# A nanobody against a Holdemania DUF1934 protein

Target, a DUF1934 domain-containing protein from Holdemania: MISKPKQVRVVRTDLNTGQTECLCECACEVAGGNQLFYTETGPDRCPVRVEIQSQSITIQRQGEAVTTMFLVLHQRSVSRIQTEFGVFEIGNLTTLLEQTEDCWRVAYEIGEPGQPSDRFQIEWFFKEAEA

Starting binder, a 124-residue nanobody: EVQVVESGGGLVQPGGSLRLSCAASGFPSGTIIQTMAWYRQAPGNQHERVAIIDRSGSALYRDSVKGRFTISRDNAKNTGYLQMNSLKSEDTAVYYCATATRVDPDGGLTFDYWGQGTQVTVSS

Structure prediction before any mutation:
């Protein structure tokens, strides 16, 4: 069972350029060792839910559009962007998925087979309250 | 410098038609516009999204314009269009074109570049 961290730092890396962006550093809650809840900082205060399994990770973000990323290690899968008008579907290929006590990590490609793709990595770095 | 410029607005009578154009330019070499959208704002109201089109040509519409408006795009020219038919007085607004160069599956749709707007007035 993973301990109950109280802070998460969320970092996205563009794997094509190597540029890194901190998406938030904020309070979080982890339930059952594999479900993460946090609200991104910023004007829209987007709630995020992450569920990690041994071979998959689901990321739901409730922004202006509701995004559900479904990422299955070494497989193509479909993520959905739900708008007030309907749903766009996005194809992904997941290339890495790791879970340790203090970090969850996923890498994936967006796009269709045989075409140039955007490549990203998202990392969640956890820490507990100050001692 | 990135520019997004709308054109084609004007005054029409109810039941009339207008075609709006959205010319986008000045992107770095190799940039692909992933999505384009049209928003509108009537006086005293907030912006509302009217139509969205992805790079494959799939389009979604606000219910109040479905069947009357058609969004389209020409990817070679980085240009989008909104064909507005059967116009009603409630369609009166400033119409804004918005473009997104990234579809971010962890962030959804983020429209990074906006035009200054073109006025559409539907009145008898």
């Amino acid at each position: 069972m993973i301990s109950k961290p109280k802070q998460v730092r969320v970092v996205r890396t563009d794997l094509n350029t190597g540029q890194t962006e901190c998406l938030c550093e904020c309070a979080c809650e982890v339930a059952g060792g594999n479900q993460l809840f946090y609200t991104e900082t910023g004007p829209d205060r987007c709630p995020v839910r992450v569920e990690i399994q041994s071979q998959s990770i689901t990321i739901q973000r409730q922004g202006e559009a509701v995004t559900t990323m479904f990422l299955v290690l070494h497989q193509r899968s479909v993520s959905r962007i739900q708008t007030e008008f309907g749903v766009f579907e996005i194809g992904n290929l997941t290339t890495l998925l790791e879970q340790t006590e203090d970090c969850w990590r996923v890498a994936y490609e967006i796009g269709e087979p045989g075409q140039p793709s955007d490549r990203f990595q998202i990392e969640w770095f956890f820490k507990e309250a100050e001692a | 410098e990135v520019q997004v410029v709308e054109s084609g607005g004007g005054l029409v009578q109810p039941g009339g038609s207008l075609r709006l154009s959205c010319a986008a330019s000045g992107f770095p070499s190799g940039t692909i516009i992933q999505t384009m959208a049209w928003y509108r704002q009537a006086p005293g109201n907030q912006h509302e999204r009217v139509a969205i089109i992805d790079r494959s040509g799939s389009a979604l519409y606000r219910d109040s314009v479905k069947g009357r408006f058609t969004i389209s795009r020409d990817n070679a020219k980085n240009t989008g269009y909104l064909q507005m038919n059967s116009l009603k007085s409630e369609d009166t607004a400033v119409y804004y074109c918005a473009t997104a160069t990234r579809v971010d599956p962890d962030g959804g749709l983020t429209f990074d570049y906006w035009g200054q707007g073109t006025q559409v007035t539907v009145s008898s």

The site consisted mostly of target strands and adjoining loops. The binder's CDR2 lay against target T83, F85, G86 and F88, while framework R49 formed salt bridges with target E64 and E84. CDR3 reached target residues including R12, R61, T67, I81 and Y108. Numbering is sequential along each chain, rather than following an antibody scheme.

All structures and effects on binding were computational predictions, not measurements. Each step altered the best design so far, called the reference, and was judged against it.

## 1. L60F

The L60F variant fell far short of the reference in predicted binding. In CDR2, L60 had rested on target F85, G86 and F88; with phenylalanine, the binder could not be placed reliably. A rigid ring may have fitted this loop less well than leucine.

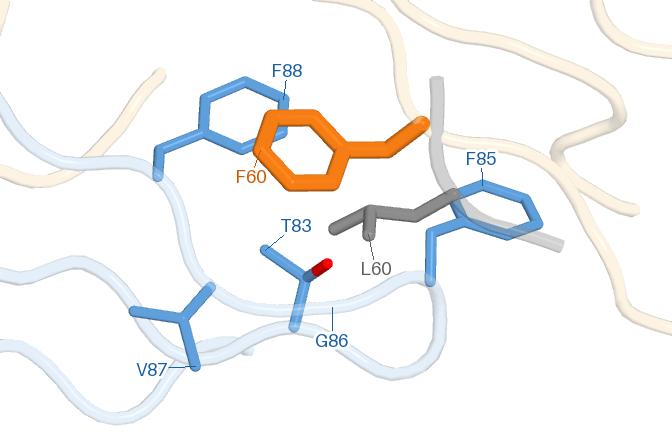
L60F is shown near target F85, G86 and F88, with the old side chain gray, the new one orange and target residues blue. These views use one predicted model apiece and draw its polar contacts as dashes; the description keeps to bonds found in a majority of the models.

## 2. L109I

Introduced into CDR3, L109I severely compromised predicted affinity. Leucine had contacted target I81, but the variant yielded no trustworthy complex. Since the two side chains are the same size, branching nearer the backbone may have been the difficulty.

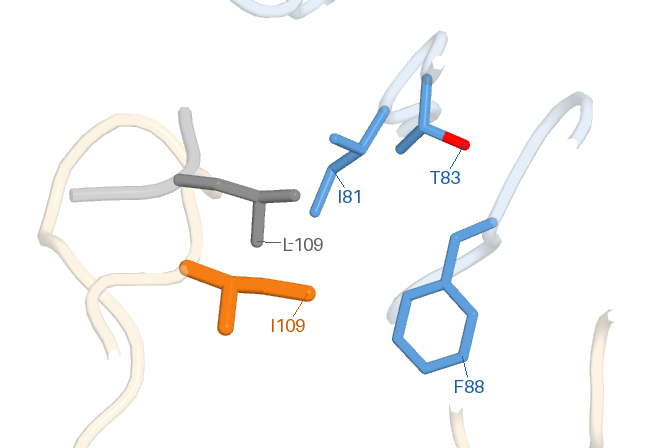
L109I is shown beside target I81, T83 and F88.

## 3. I52V and S58F

The computed effect of I52V with S58F was a reduction in binding. In CDR2, I52 had packed against target T83, F85 and F88, while S58 only grazed F88. The variant's placement was uncertain, and neither change could be blamed alone.

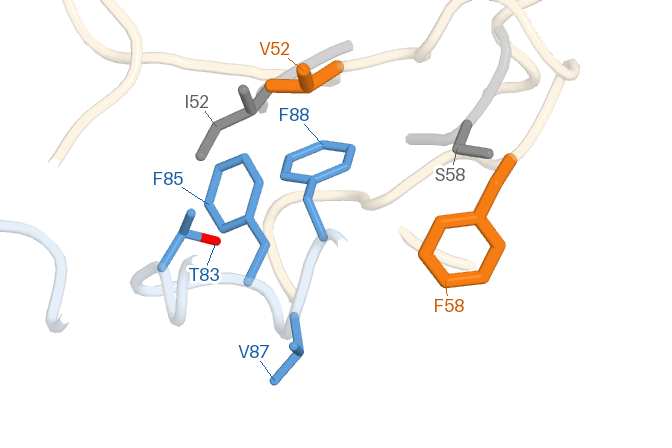
I52V and S58F appear with target T83, F85, V87 and F88.

## 4. D104F

For D104F, the prediction was that binding improved. The CDR3 aspartate had formed a salt bridge with target R12, whereas phenylalanine lay against target T67, M69, S79, I81 and I110. Binder R55 also gained a salt bridge to target D118. Covering this largely nonpolar patch probably outweighed the lost charge pair, and the variant became the reference.

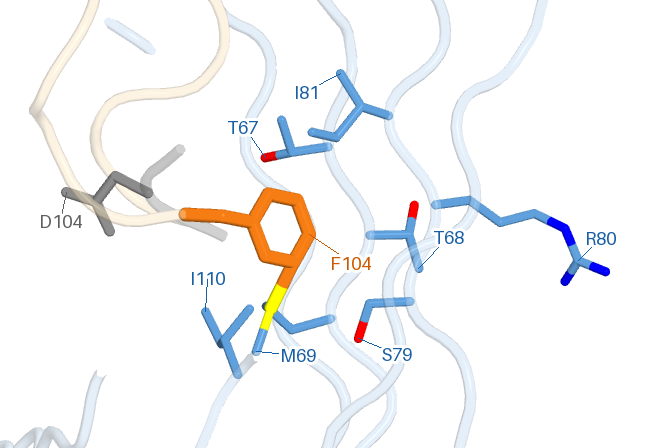
D104F is shown among target T67, M69, S79, I81 and I110.

## 5. S58I

According to the model, S58I likely had little effect on binding. Both side chains met target F88 from CDR2, so the added hydrophobic bulk found no new partner. Meanwhile, binder F104 lost contact with target T67, S79 and I110. Serine was retained.

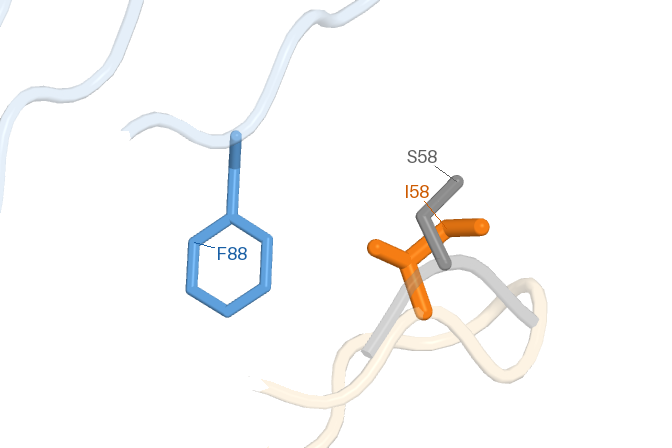
S58I appears next to target F88.

## 6. I52W

The verdict on I52W was much poorer predicted binding. Isoleucine had fitted against target T83, F85 and F88, and no dependable arrangement emerged with tryptophan. Its double ring was probably too large for that space.

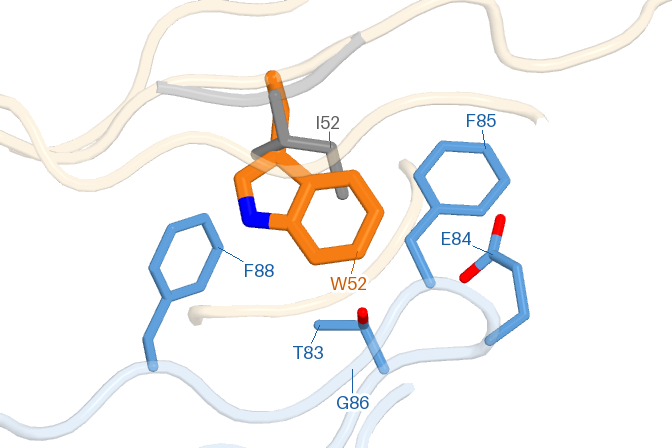
The I52W variant is laid onto the earlier design's pose, near target T83, F85 and F88.

## 7. T35F

The T35F variant outperformed the reference in modelled binding. In CDR1, threonine had made no steady target contact, but phenylalanine reached target I81 and F88. The ring plausibly filled a gap between hydrophobic surfaces already touched by CDR3 and CDR2. This change was carried forward with D104F.

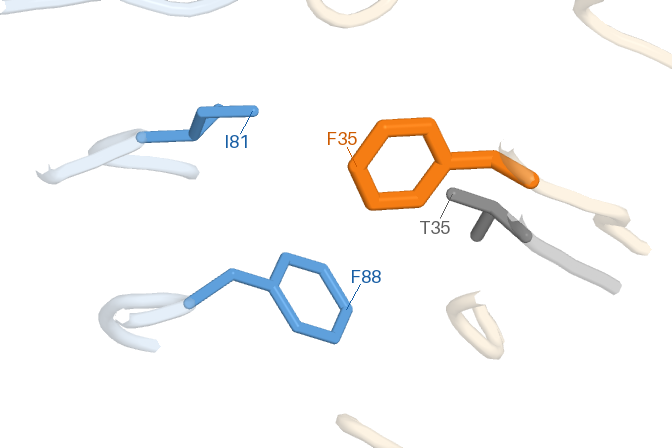
T35F is shown with target I81 and F88.

## 8. L60P

Placed in CDR2, L60P lowered the expected affinity. Leucine had spanned target F85, G86, V87 and F88; proline kept only the two phenylalanines. Elsewhere, binder R102 gained a salt bridge to target D14, while binder R55 lost its bridge to target D118. Proline's short reach and constrained backbone may have prevented a close fit along the target loop.

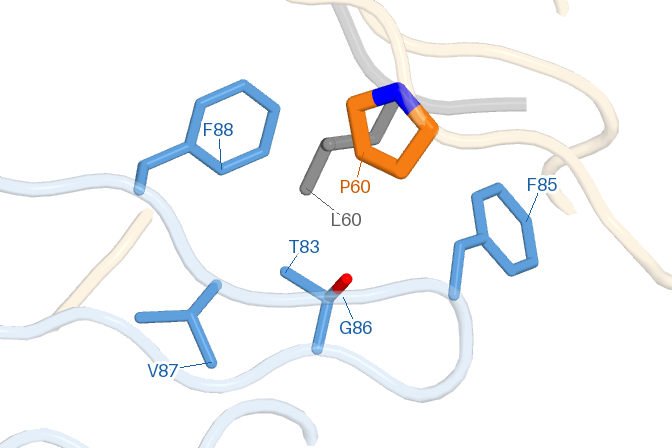
L60P appears alongside target F85, G86, V87 and F88.

## 9. L60Y and Y61W

Judged against the reference, L60Y with Y61W brought a large reduction in predicted binding. Binder Y60 kept leucine's partners and added a hydrogen bond to the backbone of target V87, while binder position 61 remained at the fringe of target F85. Other contacts shifted, with losses at binder R55, S58 and V103 and gains at I32 and F35. The local contacts did not explain so large a decline.

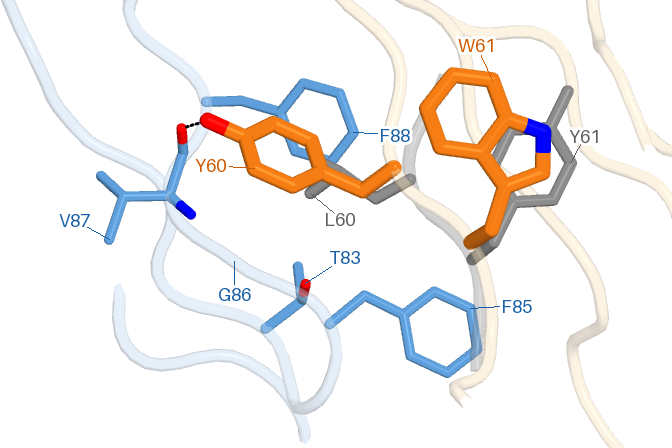
L60Y and Y61W are shown near target F85, G86, V87 and F88.

## 10. F104L and P105G

With F104L and P105G together, computed binding improved greatly. In CDR3, L104 kept the ring's contacts with target T67, M69 and I81 and the backbone hydrogen bond to target Y108, while exchanging target S79 and I90 for I110. Binder G105 gave up proline's packing against target I59, M69 and I122 but made a backbone hydrogen bond to target R12.

Binder I32 also settled against target P116, S117 and D118, although binder R55, S58 and V103 lost contacts. A more flexible CDR3 may have let the nanobody seat better, but neither change was tested alone. Both entered the reference.

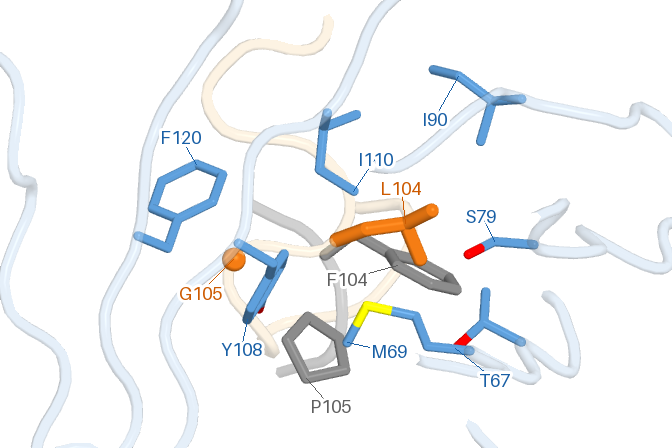
F104L and P105G appear among target T67, M69, Y108 and I110.

## 11. T110D

The model indicated that T110D likely diminished binding. The CDR3 threonine had scarcely reached target R61, and aspartate formed a salt bridge with it. That pairing may not have repaid the cost of drawing a charged group partly out of water.

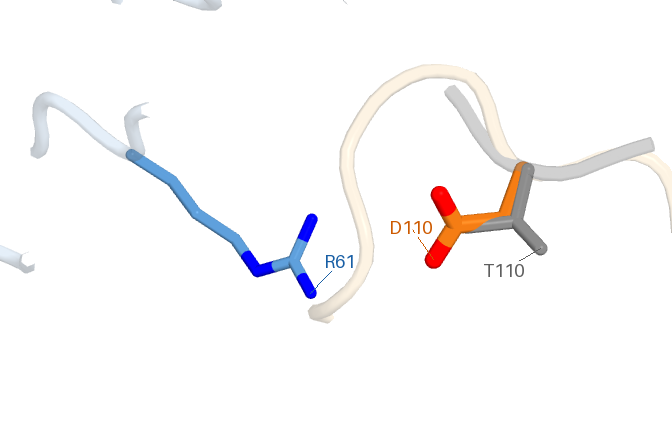
T110D is shown beside target R61.

## 12. R102K

In sum, R102K left predicted binding about the same. The CDR3 arginine had sat near the like charge of target R12, whereas lysine paired with target D14; both touched target F120. The seemingly better charge arrangement brought no clear benefit, so arginine stayed.

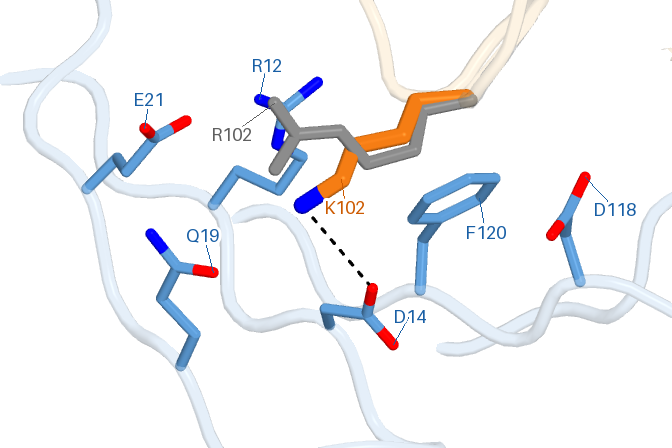
R102K appears with target R12, D14 and F120.

## 13. G108D

The G108D variant underperformed the reference in computed binding. Both residues only brushed target R61 and T67, but their CDR3 neighbours suffered. Binder G105 and G107 lost backbone hydrogen bonds to target R12 and R61, respectively, and binder D106 left target M69. Glycine probably allowed a loop shape that supported those contacts.

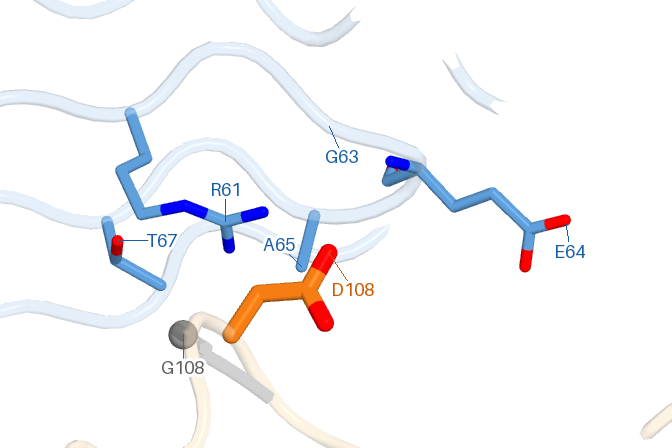
G108D is shown near target R61, E64, A65 and T67.

## 14. I52V

Introduced alone, I52V roughly conserved predicted affinity and was not adopted. Valine held on to target F88 while losing T83 and F85, so a slightly smaller side chain seemed tolerable. This cast suspicion on S58F in step 3, although the reference had differed then.

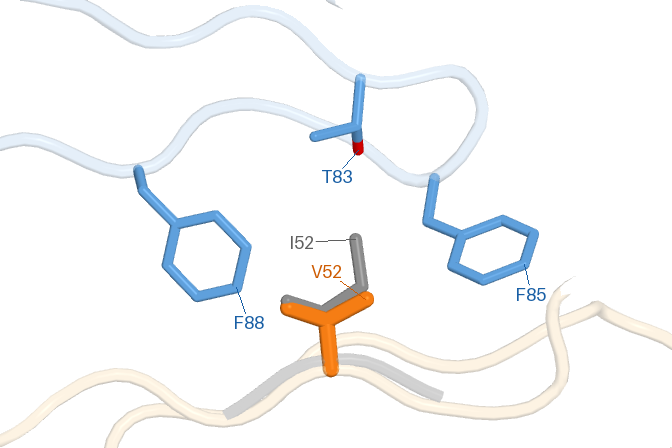
I52V appears beside target T83, F85 and F88.

## 15. V103K

The modelled effect of V103K was a steep reduction in binding. The CDR3 valine had lightly touched target I81, I110 and F120; lysine packed against F120 and formed a salt bridge with target D14. Despite further gains elsewhere, binder I32 lost target P116, S117 and D118. Accommodating a long, charged side chain in these nonpolar surroundings may have shifted the binder.

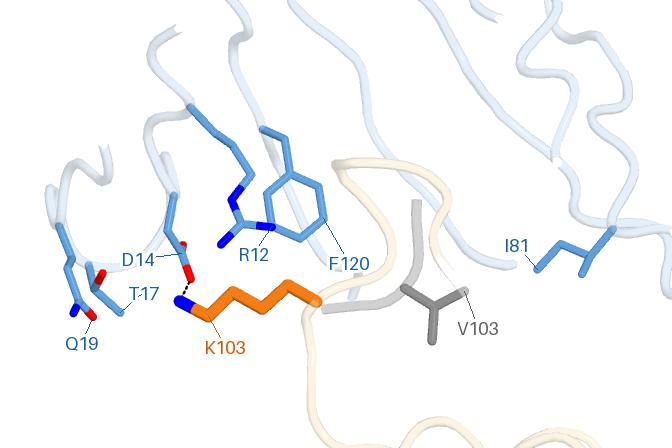
V103K is shown with target R12, D14, I81 and F120.

## 16. Q34V

As for Q34V, predicted binding worsened sharply. The CDR1 glutamine had made a hydrogen bond to target D118, while valine merely skimmed target I90 and D118. This position appeared to need glutamine's reach and polar tip.

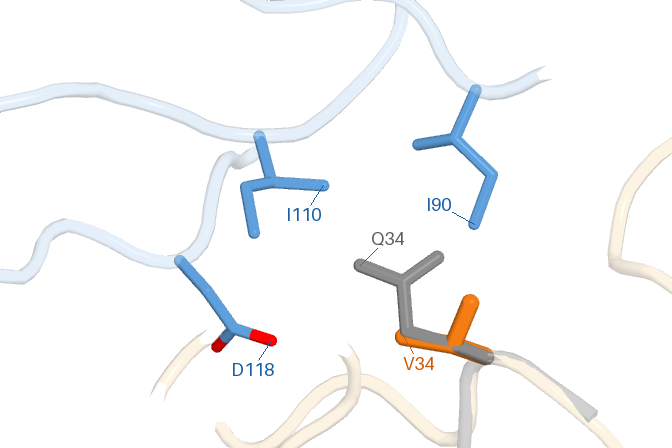
Q34V appears near target I90, I110 and D118.

## 17. F35V and L104K

By the model's account, F35V with L104K likely weakened binding severely. Binder F35 had covered target I81 and F88, and binder L104 had met target T67, M69, I81 and I110. The variant had no reliable binding geometry. Shrinking one hydrophobic anchor, charging the other, or both could have been responsible.

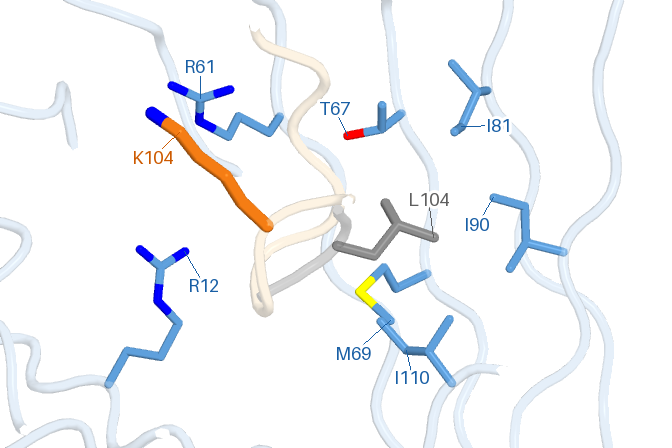
L104K is shown among target T67, M69, I81 and I110.

## 18. L60V and G108W

The result for L60V with G108W was far poorer expected binding. Binder V60 no longer reached target V87. Binder W108 leaned on target R61, while neighbouring G107 switched its backbone hydrogen bond from target R61 to T67, and binder D106 lost target M69. Both positions had been sensitive earlier, so either change could have contributed.

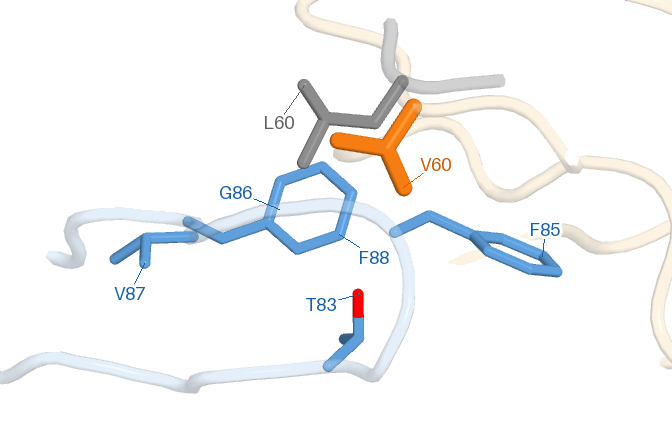
L60V appears alongside target F85, G86, V87 and F88.

## What the target wanted from a binder

The best design came from step 10 and carried T35F, D104L and P105G relative to the start. Its predicted binding was far better than the starting nanobody's, and its interface was modelled with confidence.

Final sequence: EVQVVESGGGLVQPGGSLRLSCAASGFPSGTIIQFMAWYRQAPGNQHERVAIIDRSGSALYRDSVKGRFTISRDNAKNTGYLQMNSLKSEDTAVYYCATATRVLGDGGLTFDYWGQGTQVTVSS

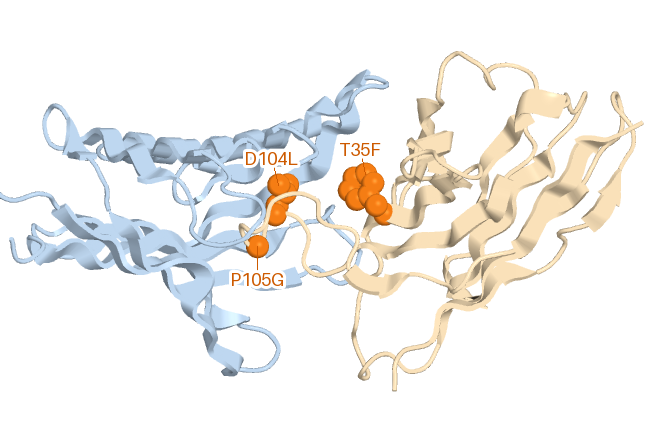
The whole final complex is shown with the target pale blue, the binder pale orange and side chains that differ from the start as orange spheres.

The predictions favored well-fitted hydrophobic side chains at the centre of the interface. Binder F35 bridged target I81 and F88, while a nonpolar residue at binder position 104 covered target M69, I81 and I110, with leucine beside G105 the best combination tried. Leucine was preferred at binder position 60, along target F85 to F88, and at position 109, against target I81. Binder position 52 accepted isoleucine or valine.

Around this centre, the favored design kept polar links from binder Q34 to target D118 and from binder R49 to target E64 and E84, although R49 was never varied. Its glycine-rich CDR3 offered backbone hydrogen bonds to target R12 and R61.

The predictions argued against aromatic rings at binder positions 52 and 60, lysine at 103 and possibly 104, aspartate at 110, and replacing Q34 or G108. An added salt bridge or hydrogen bond did not by itself signal better predicted binding; fit across the whole interface appeared to matter more.